Mutating a nanobody against an Hsp20 family protein

The target is an Hsp20/alpha crystallin family protein from a Bryobacteraceae bacterium.

Target sequence: MTVFLFSAPRQVAEWSPAVDIYRTVNGWILKFDLAGVRLEDVHVHFGKRCVKLSGVRRDSMLEDFCTHYSMEITYSRFERTVDLPEDLDAVKSRLEYQDGILLVRITRREEKTNE

Starting nanobody, numbered sequentially along the chain: QVQLVESGGGLVQAGGSLRLSCAVSGRSLSRGIKGWFRQAPGKEREFVAGINGADGTRYVADSAKGRFTISRDNAKNSVYLQMDSLKPEDTALYYCAAGPPVTGPNPGDLDLYIYWGQGTQVTVSS

Computed backbone of the complex, before any changes:
């Protein structure tokens, strides 16, 4: 618990989404498993040599007559940082989101690939 | 899903003004990035203006700086482009686009936008 820092609210991430990283001829593909996450609750940050994913997975189940029996799915704040071995300031990035999978396609610029 | 519908285009004399509207229906992306892009015949689609939904930061392409203003109305789930001092070279099909909250890269990178509208035509006569 942070004793006095409340202007930049922070919750500890309890979940780190799985990611597959593909090296392609023109760059990279990052495939994040965000099952159950709404796109509006995802934040993608492109740093110099990393892609940082953060957000929250919300539990929408409302049931008055049940108790927890066995709970394995984490419905909480999440974070995942993927460090890459090259600078990302000279790349183009494409985002796709379907069926709980976020794809981040990173391609090198003009002398390489143009969208 | 998410649907974007542009309106407010039309024919206008050089020096005139238009206000484009983009209604977002379906699942809200209020915290996400929103942008206006345009495409003239035979040219590539280009960024015009964008707004970061999380902090309200606005971005305007150099070609539109000082003339165009992007704004939003979260209660109406809408994004607006006020276009003043219009020039014939502003003639294009204008698209509204939306994506998740993103920071780092230039918000004018069209590949960051996942959902796209059909476009509204703006024609500026001299």
């Amino acid at each position: 618990m942070t004793v006095f820092l409340f202007s930049a609210p922070r919750q500890v991430a309890e979940w780190s989404p799985a990611v597959d990283i593909y090296r392609t001829v023109n760059g990279w593909i990052l495939k994040f498993d965000l099952a159950g996450v709404r796109l509006e609750d995802v934040h993608v940050h492109f740093g110099k040599r990393c892609v940082k994913l953060s957000g929250v997975r919300r539990d929408s189940m409302l049931e008055d007559f049940c108790t927890h029996y066995s709970m394995e799915i984490t419905y909480s704040r999440f974070e995942r940082t993927v460090d890459l071995p090259e600078d990302l300031d000279a790349v183009k990035s494409r985002l796709e989101y379907q069926d709980g999978i976020l794809l981040v396609r990173i391609t090198r610029r003009e002398e390489k690939t143009n969208e | 899903q998410v649907q974007l519908v542009e309106s407010g285009g039309g024919l206008v004399q050089a020096g005139g003004s238009l206000r484009l509207s983009c209604a977002v229906s379906g699942r809200s992306l209020s915290r996400g990035i929103k942008g206006w892009f345009r495409q003239a015949p035979g040219k590539e689609r280009e960024f015009v203006a964008g707004i970061n939904g999380a902090d309200g930061t606005r971005y305007v392409a150099d070609s539109a700086k000082g003339r165009f203003t992007i704004s939003r109305d979260n209660a109406k789930n809408s994004v607006y482009l006020q276009m003043d001092s219009l020039k014939p070279e502003d003639t294009a099909l204008y698209y509204c686009a939306a994506g998740p909250p993103v920071t780092g890269p230039n918000p004018g990178d069209l590949d960051l936008y996942i959902y796209w509208g059909q476009g509204t035509q703006v024609t500026v006569s001299s």

All structures and changes in binding described here come from calculation, not from experiment.

What does S28N+D109H do to the starting nanobody? Ser28 in CDR1 grazes the target's Glu40, and Asp109 in CDR3 lies lightly against the target's Lys92 and Ser93.

Prediction: The pair is deleterious, and the starting design remains the parent. The model cannot place this nanobody reliably. Losing a negative charge near the target's Lys92 might matter, but either mutation could be responsible.

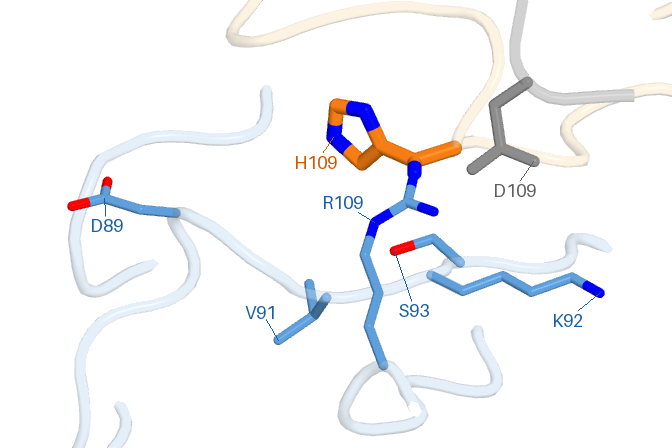
D109H near the target's Asp89, Val91, Lys92, Ser93 and Arg109, with the old side chain in gray, the new one in orange and the target's residues in blue. Here and below, any dashes link polar atoms that lie close in one sampled model; the text follows the consensus of the predictions, so the two can differ.

How does R27Y fare? Arg27 in CDR1 rests against the target's Arg38 and Glu40, which puts two positive side chains close together.

Prediction: R27Y is strongly favored by the calculation, and this design becomes the parent. Tyr27 lies against the target's Leu39 and Glu40, and the binder's Ser28 takes over from Leu29 in packing against Glu40. Relief of charge repulsion and a ring beside a leucine plausibly help, at least in this version of the nanobody.

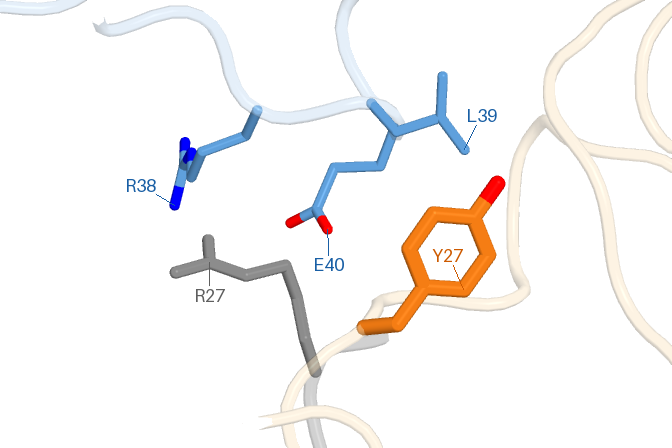
R27Y beside the target's Arg38, Leu39 and Glu40.

What about Y27N+P101D? Tyr27 contacts the target's Leu39 and Glu40. Pro101 in CDR3 sits against the target's Val42 and His43, and its backbone hydrogen bonds to that of Val44.

Prediction: The combination is harmful, so the parent stands. Asn27 only brushes Glu40. Asp101 keeps the Val44 bond and adds hydrogen bonds to His43 and the Val42 backbone. These may not repay the cost of drawing a charged group out of water, though the effect of Asn27 cannot be separated.

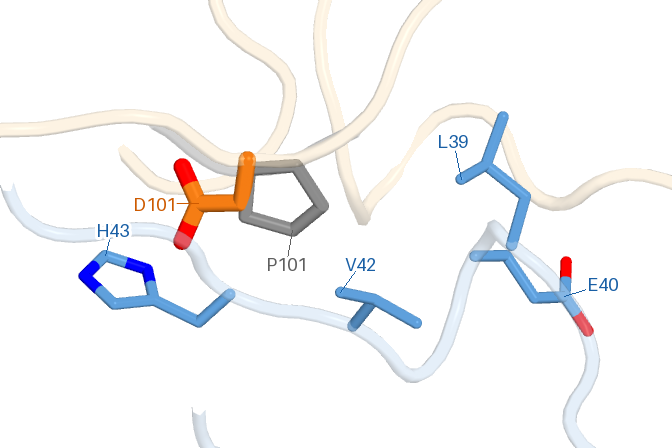
P101D with the target's Leu39, Glu40, Val42 and His43.

What happens with R31W+Y115R? Arg31 in CDR1 hydrogen bonds to the backbone of the target's Glu40, while Tyr115 in CDR3 packs against the target's Leu39.

Prediction: This design is severely damaging to binding and is dropped. No dependable bound structure emerges. Tryptophan may be unable to replace the arginine's hydrogen bond, or a charge may be a poor neighbor for Leu39, or both.

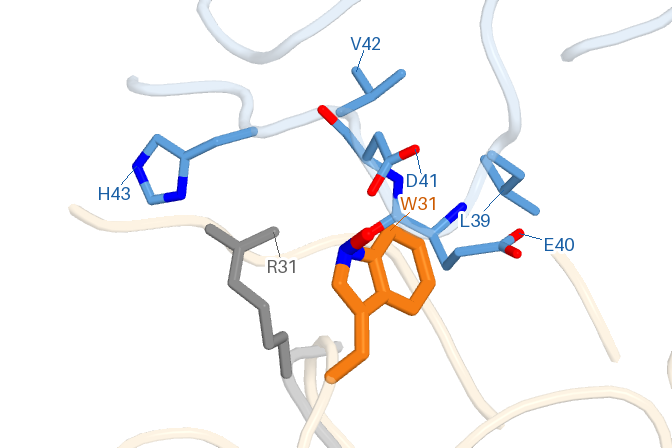
R31W alongside the target's Leu39, Glu40, Asp41, Val42 and His43.

Does S28R change anything? In the parent, Ser28 touches the target's Glu40 and hydrogen bonds to it through the backbone.

Prediction: The mutation is neutral and is not kept. Arg28 makes the same contacts with Glu40 and forms no salt bridge, which may be why the opposite charge brings no gain.

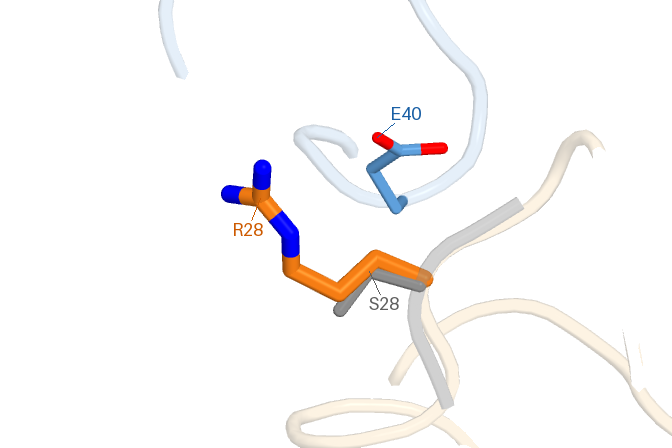
S28R next to the target's Glu40.

How does the nanobody respond to S28N+V102E? Ser28 contacts the target's Glu40, and Val102 in CDR3 packs against the target's Phe46.

Prediction: The calculation strongly disfavors the pair, leaving the parent in place. The binding arrangement becomes too uncertain to interpret. A glutamate against a nonpolar ring is a reasonable suspect, but Asn28 also appears in the first design, and neither mutation is tested alone.

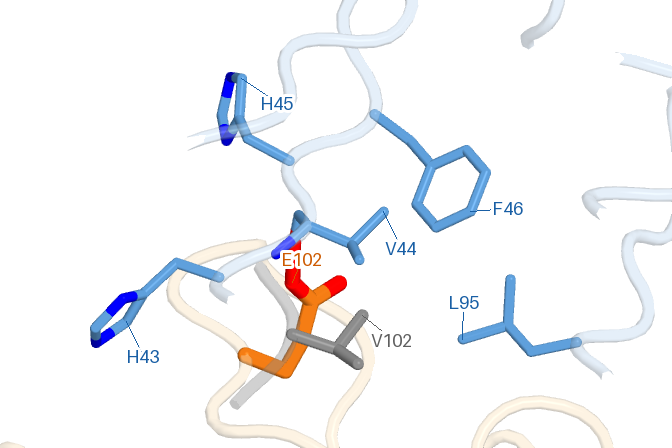
V102E among the target's His43, Val44, His45, Phe46 and Leu95.

And S28T? This adds a methyl group to the serine that packs against and hydrogen bonds to the target's Glu40.

Prediction: Threonine is tolerated, with no clear advantage, so Ser28 stays. Thr28 still touches and hydrogen bonds to Glu40, while the binder's Arg31 comes near the like-charged Arg58 of the target. Serine, threonine and arginine seem about equally able to maintain this contact.

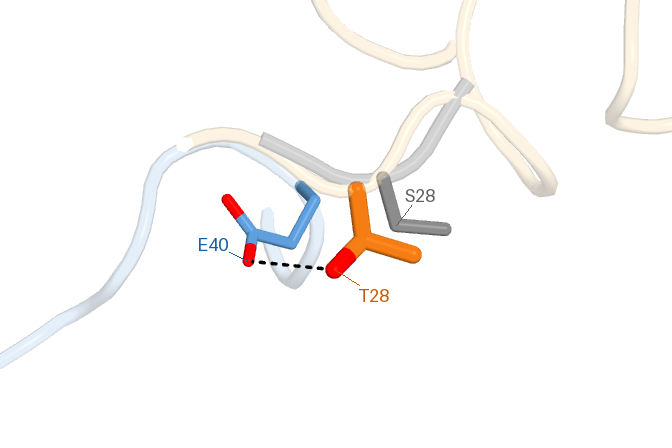
S28T next to the target's Glu40.

What is the effect of G26T? Gly26 in CDR1 makes only glancing contact with the target's Glu40.

Prediction: G26T is highly deleterious and is discarded. Thr26 finds no lasting contact with the target. The binder's Tyr27 leaves Leu39, Ser28 gives way to Leu29 against Glu40, and the salt bridge from Asp111 to the target's Arg94 disappears. Glycine can adopt backbone angles that threonine resists, so the loop's shape may depend on it.

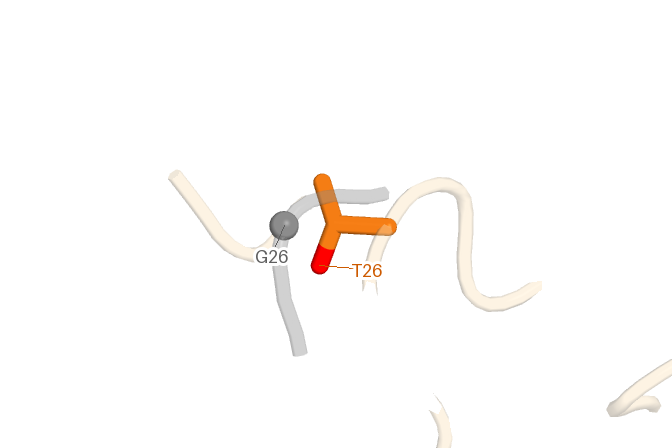
G26T, with no target residue near enough to be drawn.

What comes of P105Y+D111G in CDR3? Pro105 packs against the target's Phe46. Asp111 lies against the target's Arg94, forms a salt bridge with it, and makes a backbone hydrogen bond to the backbone of Leu95.

Prediction: The pair is beneficial, and both mutations join Tyr27 in the new parent. Tyr105 only skims Phe46, and Gly111 retains just the backbone bond, while the binder's Thr103 gains packing against the target's His43. These contacts do not readily explain the gain. The loop may settle more comfortably, and the salt bridge appears dispensable.

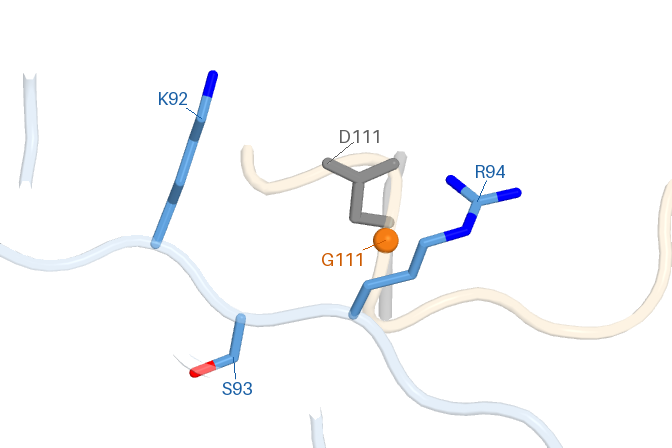
D111G near the target's Lys92, Ser93 and Arg94.

What if Y27R restores the original arginine? Tyr27 still lies against the target's Leu39 and Glu40.

Prediction: The reversal is harmless but no improvement, and the parent keeps Tyr27. Arg27 touches Glu40 and again approaches the positive Arg38, while the binder's Ser28 loses its hydrogen bond to Glu40. The tyrosine's earlier advantage thus seems to depend on context, perhaps mattering less once CDR3 has changed.

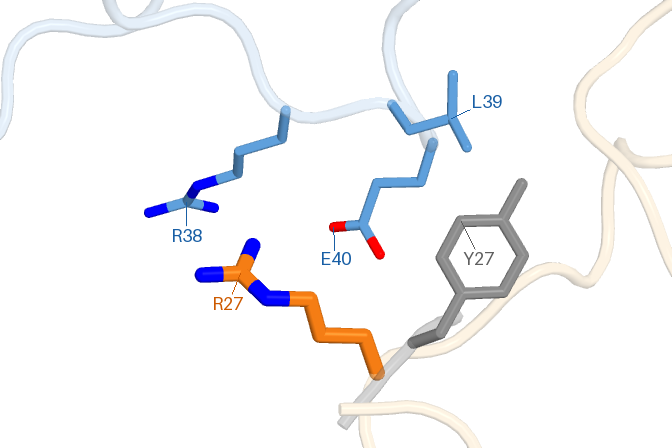
Y27R beside the target's Arg38, Leu39 and Glu40.

Where does G104L+Y105G lead? Gly104 in CDR3 just reaches the target's His45 and Phe46, and Tyr105 grazes Phe46.

Prediction: This design is disfavored by the calculation and is set aside. Leu104 packs against His45 and Phe46, and Gly105 barely reaches Phe46. However, the binder's Thr103 loses its hydrogen bond to His45, and Leu112 loses contact with the target's Ser93. Moving the glycine along by one position may distort the loop.

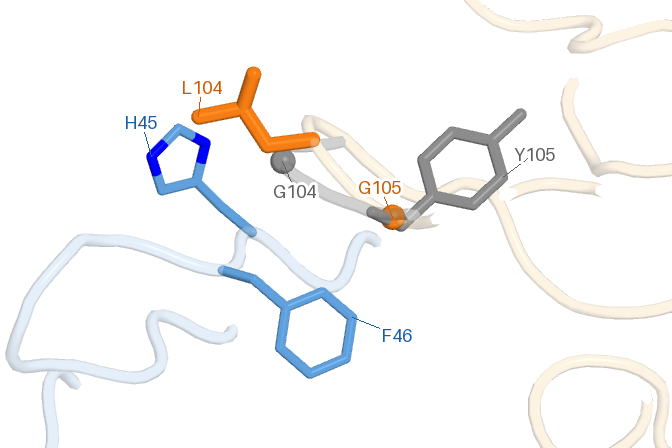
G104L+Y105G with the target's His45 and Phe46.

How does Y27G+P101T compare with the parent? Tyr27 contacts the target's Leu39 and Glu40, while Pro101 touches the target's Val42 and His43 and bonds to the Val44 backbone.

Prediction: The combination is advantageous and becomes the parent, carrying Tyr105 and Gly111 with it. Gly27 has no steady contact, and the binder's Leu29 now packs against Glu40. Thr101 keeps the His43 contact and the Val44 bond. Threonine suits an extended backbone and is uncharged, which may help beside a target strand, but the credit could belong to either mutation.

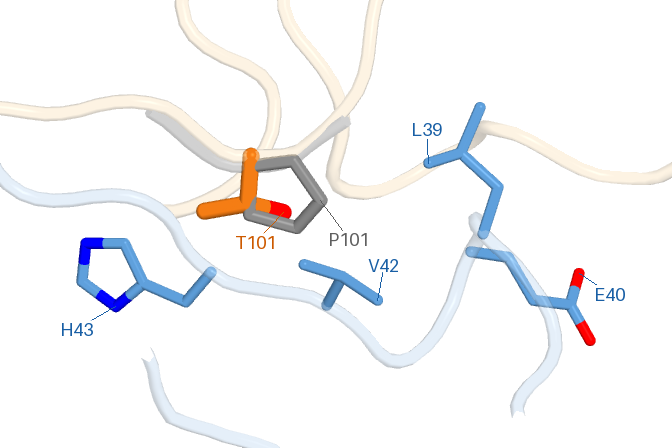
P101T with the target's Leu39, Glu40, Val42 and His43.

What does T101Q+T103S do? Both threonines pack against the target's His43 and bond to the Val44 backbone. Thr103 also hydrogen bonds to the target's His43, His45 and the Phe46 backbone.

Prediction: The effect is neutral, so both threonines remain. Gln101 reproduces the contacts of Thr101, and Ser103 keeps the hydrogen bonds while giving up packing against His43. The backbone pairing and the hydroxyl at position 103 probably matter more than the exact side-chain shapes.

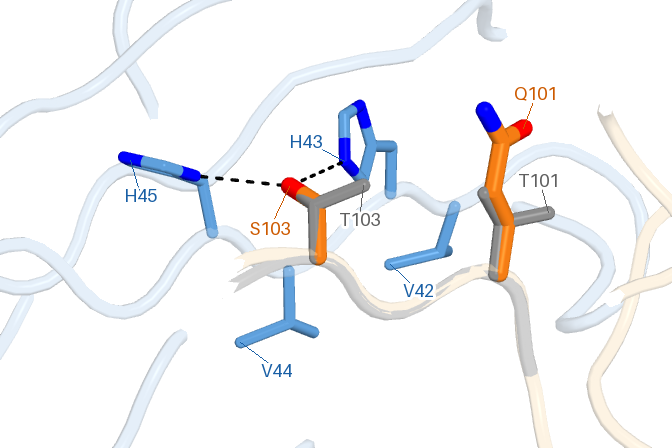
T101Q+T103S along the target's Val42, His43, Val44 and His45.

What happens when G111E puts an acid back at position 111? Gly111 contacts the target only through its backbone hydrogen bond to Leu95.

Prediction: G111E is harmful, and the glycine stays. Glu111 keeps that bond and lies against the target's Arg94 without forming a salt bridge, while the binder's Asp109 stops packing against the target's Lys92. This single mutation suggests that glycine's small size or flexibility helps seat the loop.

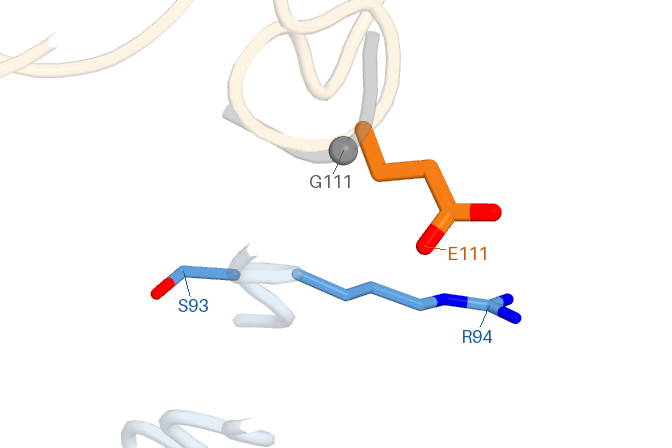
G111E near the target's Ser93 and Arg94.

How does G104R+G111P fare? Gly104 lightly touches the target's His45 and Phe46, and Gly111 bonds to the backbone of the target's Leu95.

Prediction: The pair is very damaging, and the parent is unchanged. Arg104 packs against Phe46, hydrogen bonds to its backbone and forms a salt bridge with the target's Asp89. Pro111 touches Arg94 and keeps the Leu95 bond, but the binder's Asp109 loses its hold on the target's Lys92 and Ser93. Replacing both glycines may restrict the loop more than the new contacts can offset.

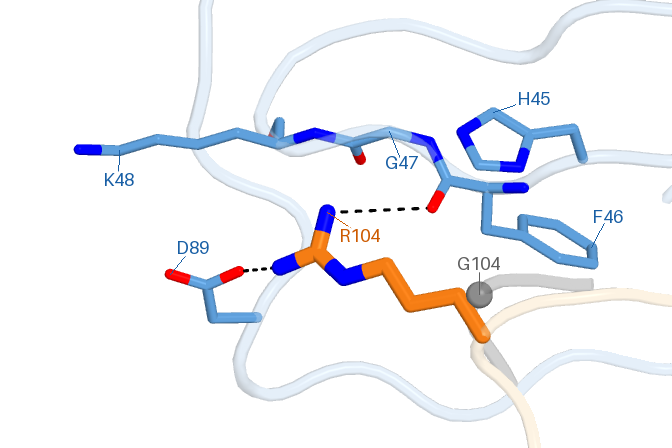
G104R with the target's His45, Phe46, Gly47, Lys48 and Asp89.

The best design overall carries R27G+P101T+P105Y+D111G. It is predicted to bind far better than the start, and its interface is modelled with confidence.

Final sequence: QVQLVESGGGLVQAGGSLRLSCAVSGGSLSRGIKGWFRQAPGKEREFVAGINGADGTRYVADSAKGRFTISRDNAKNSVYLQMDSLKPEDTALYYCAAGPTVTGYNPGDLGLYIYWGQGTQVTVSS

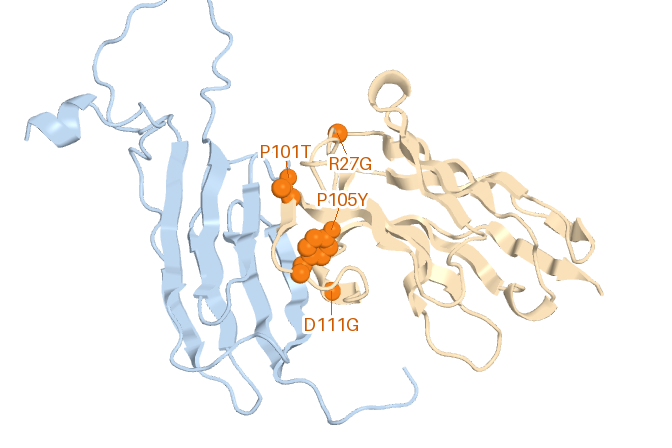
The final complex, with the target in pale blue, the nanobody in pale orange and the side chains that differ from the start as orange spheres.

For this target, the predictions favor a CDR3 that pairs its backbone with exposed strands. Binder positions 101 and 103 bond to the target's Val44 and Phe46, and position 111 bonds to Leu95. Threonine or glutamine suits position 101, while position 103 does well with a small hydroxyl side chain reaching the target's His43 and His45. Nonpolar side chains surround this pairing: the binder's Pro100, Val102, Leu112, Ile114 and Tyr115 cover the target's Leu39, Phe46 and Leu95. The binder's Asp109 meets the target's Lys92 and Ser93, and Leu29 rests against Glu40.

The calculations also favor glycine at binder positions 26 and 111, and possibly 104, while the needs of position 27 vary with context. They argue for caution with charges at 101, 102 or 115, tryptophan at 31 and asparagine at 28, although each is tested only alongside another mutation. Above all, they disfavor extra side-chain contacts that come at the expense of how CDR3 sits on the strands.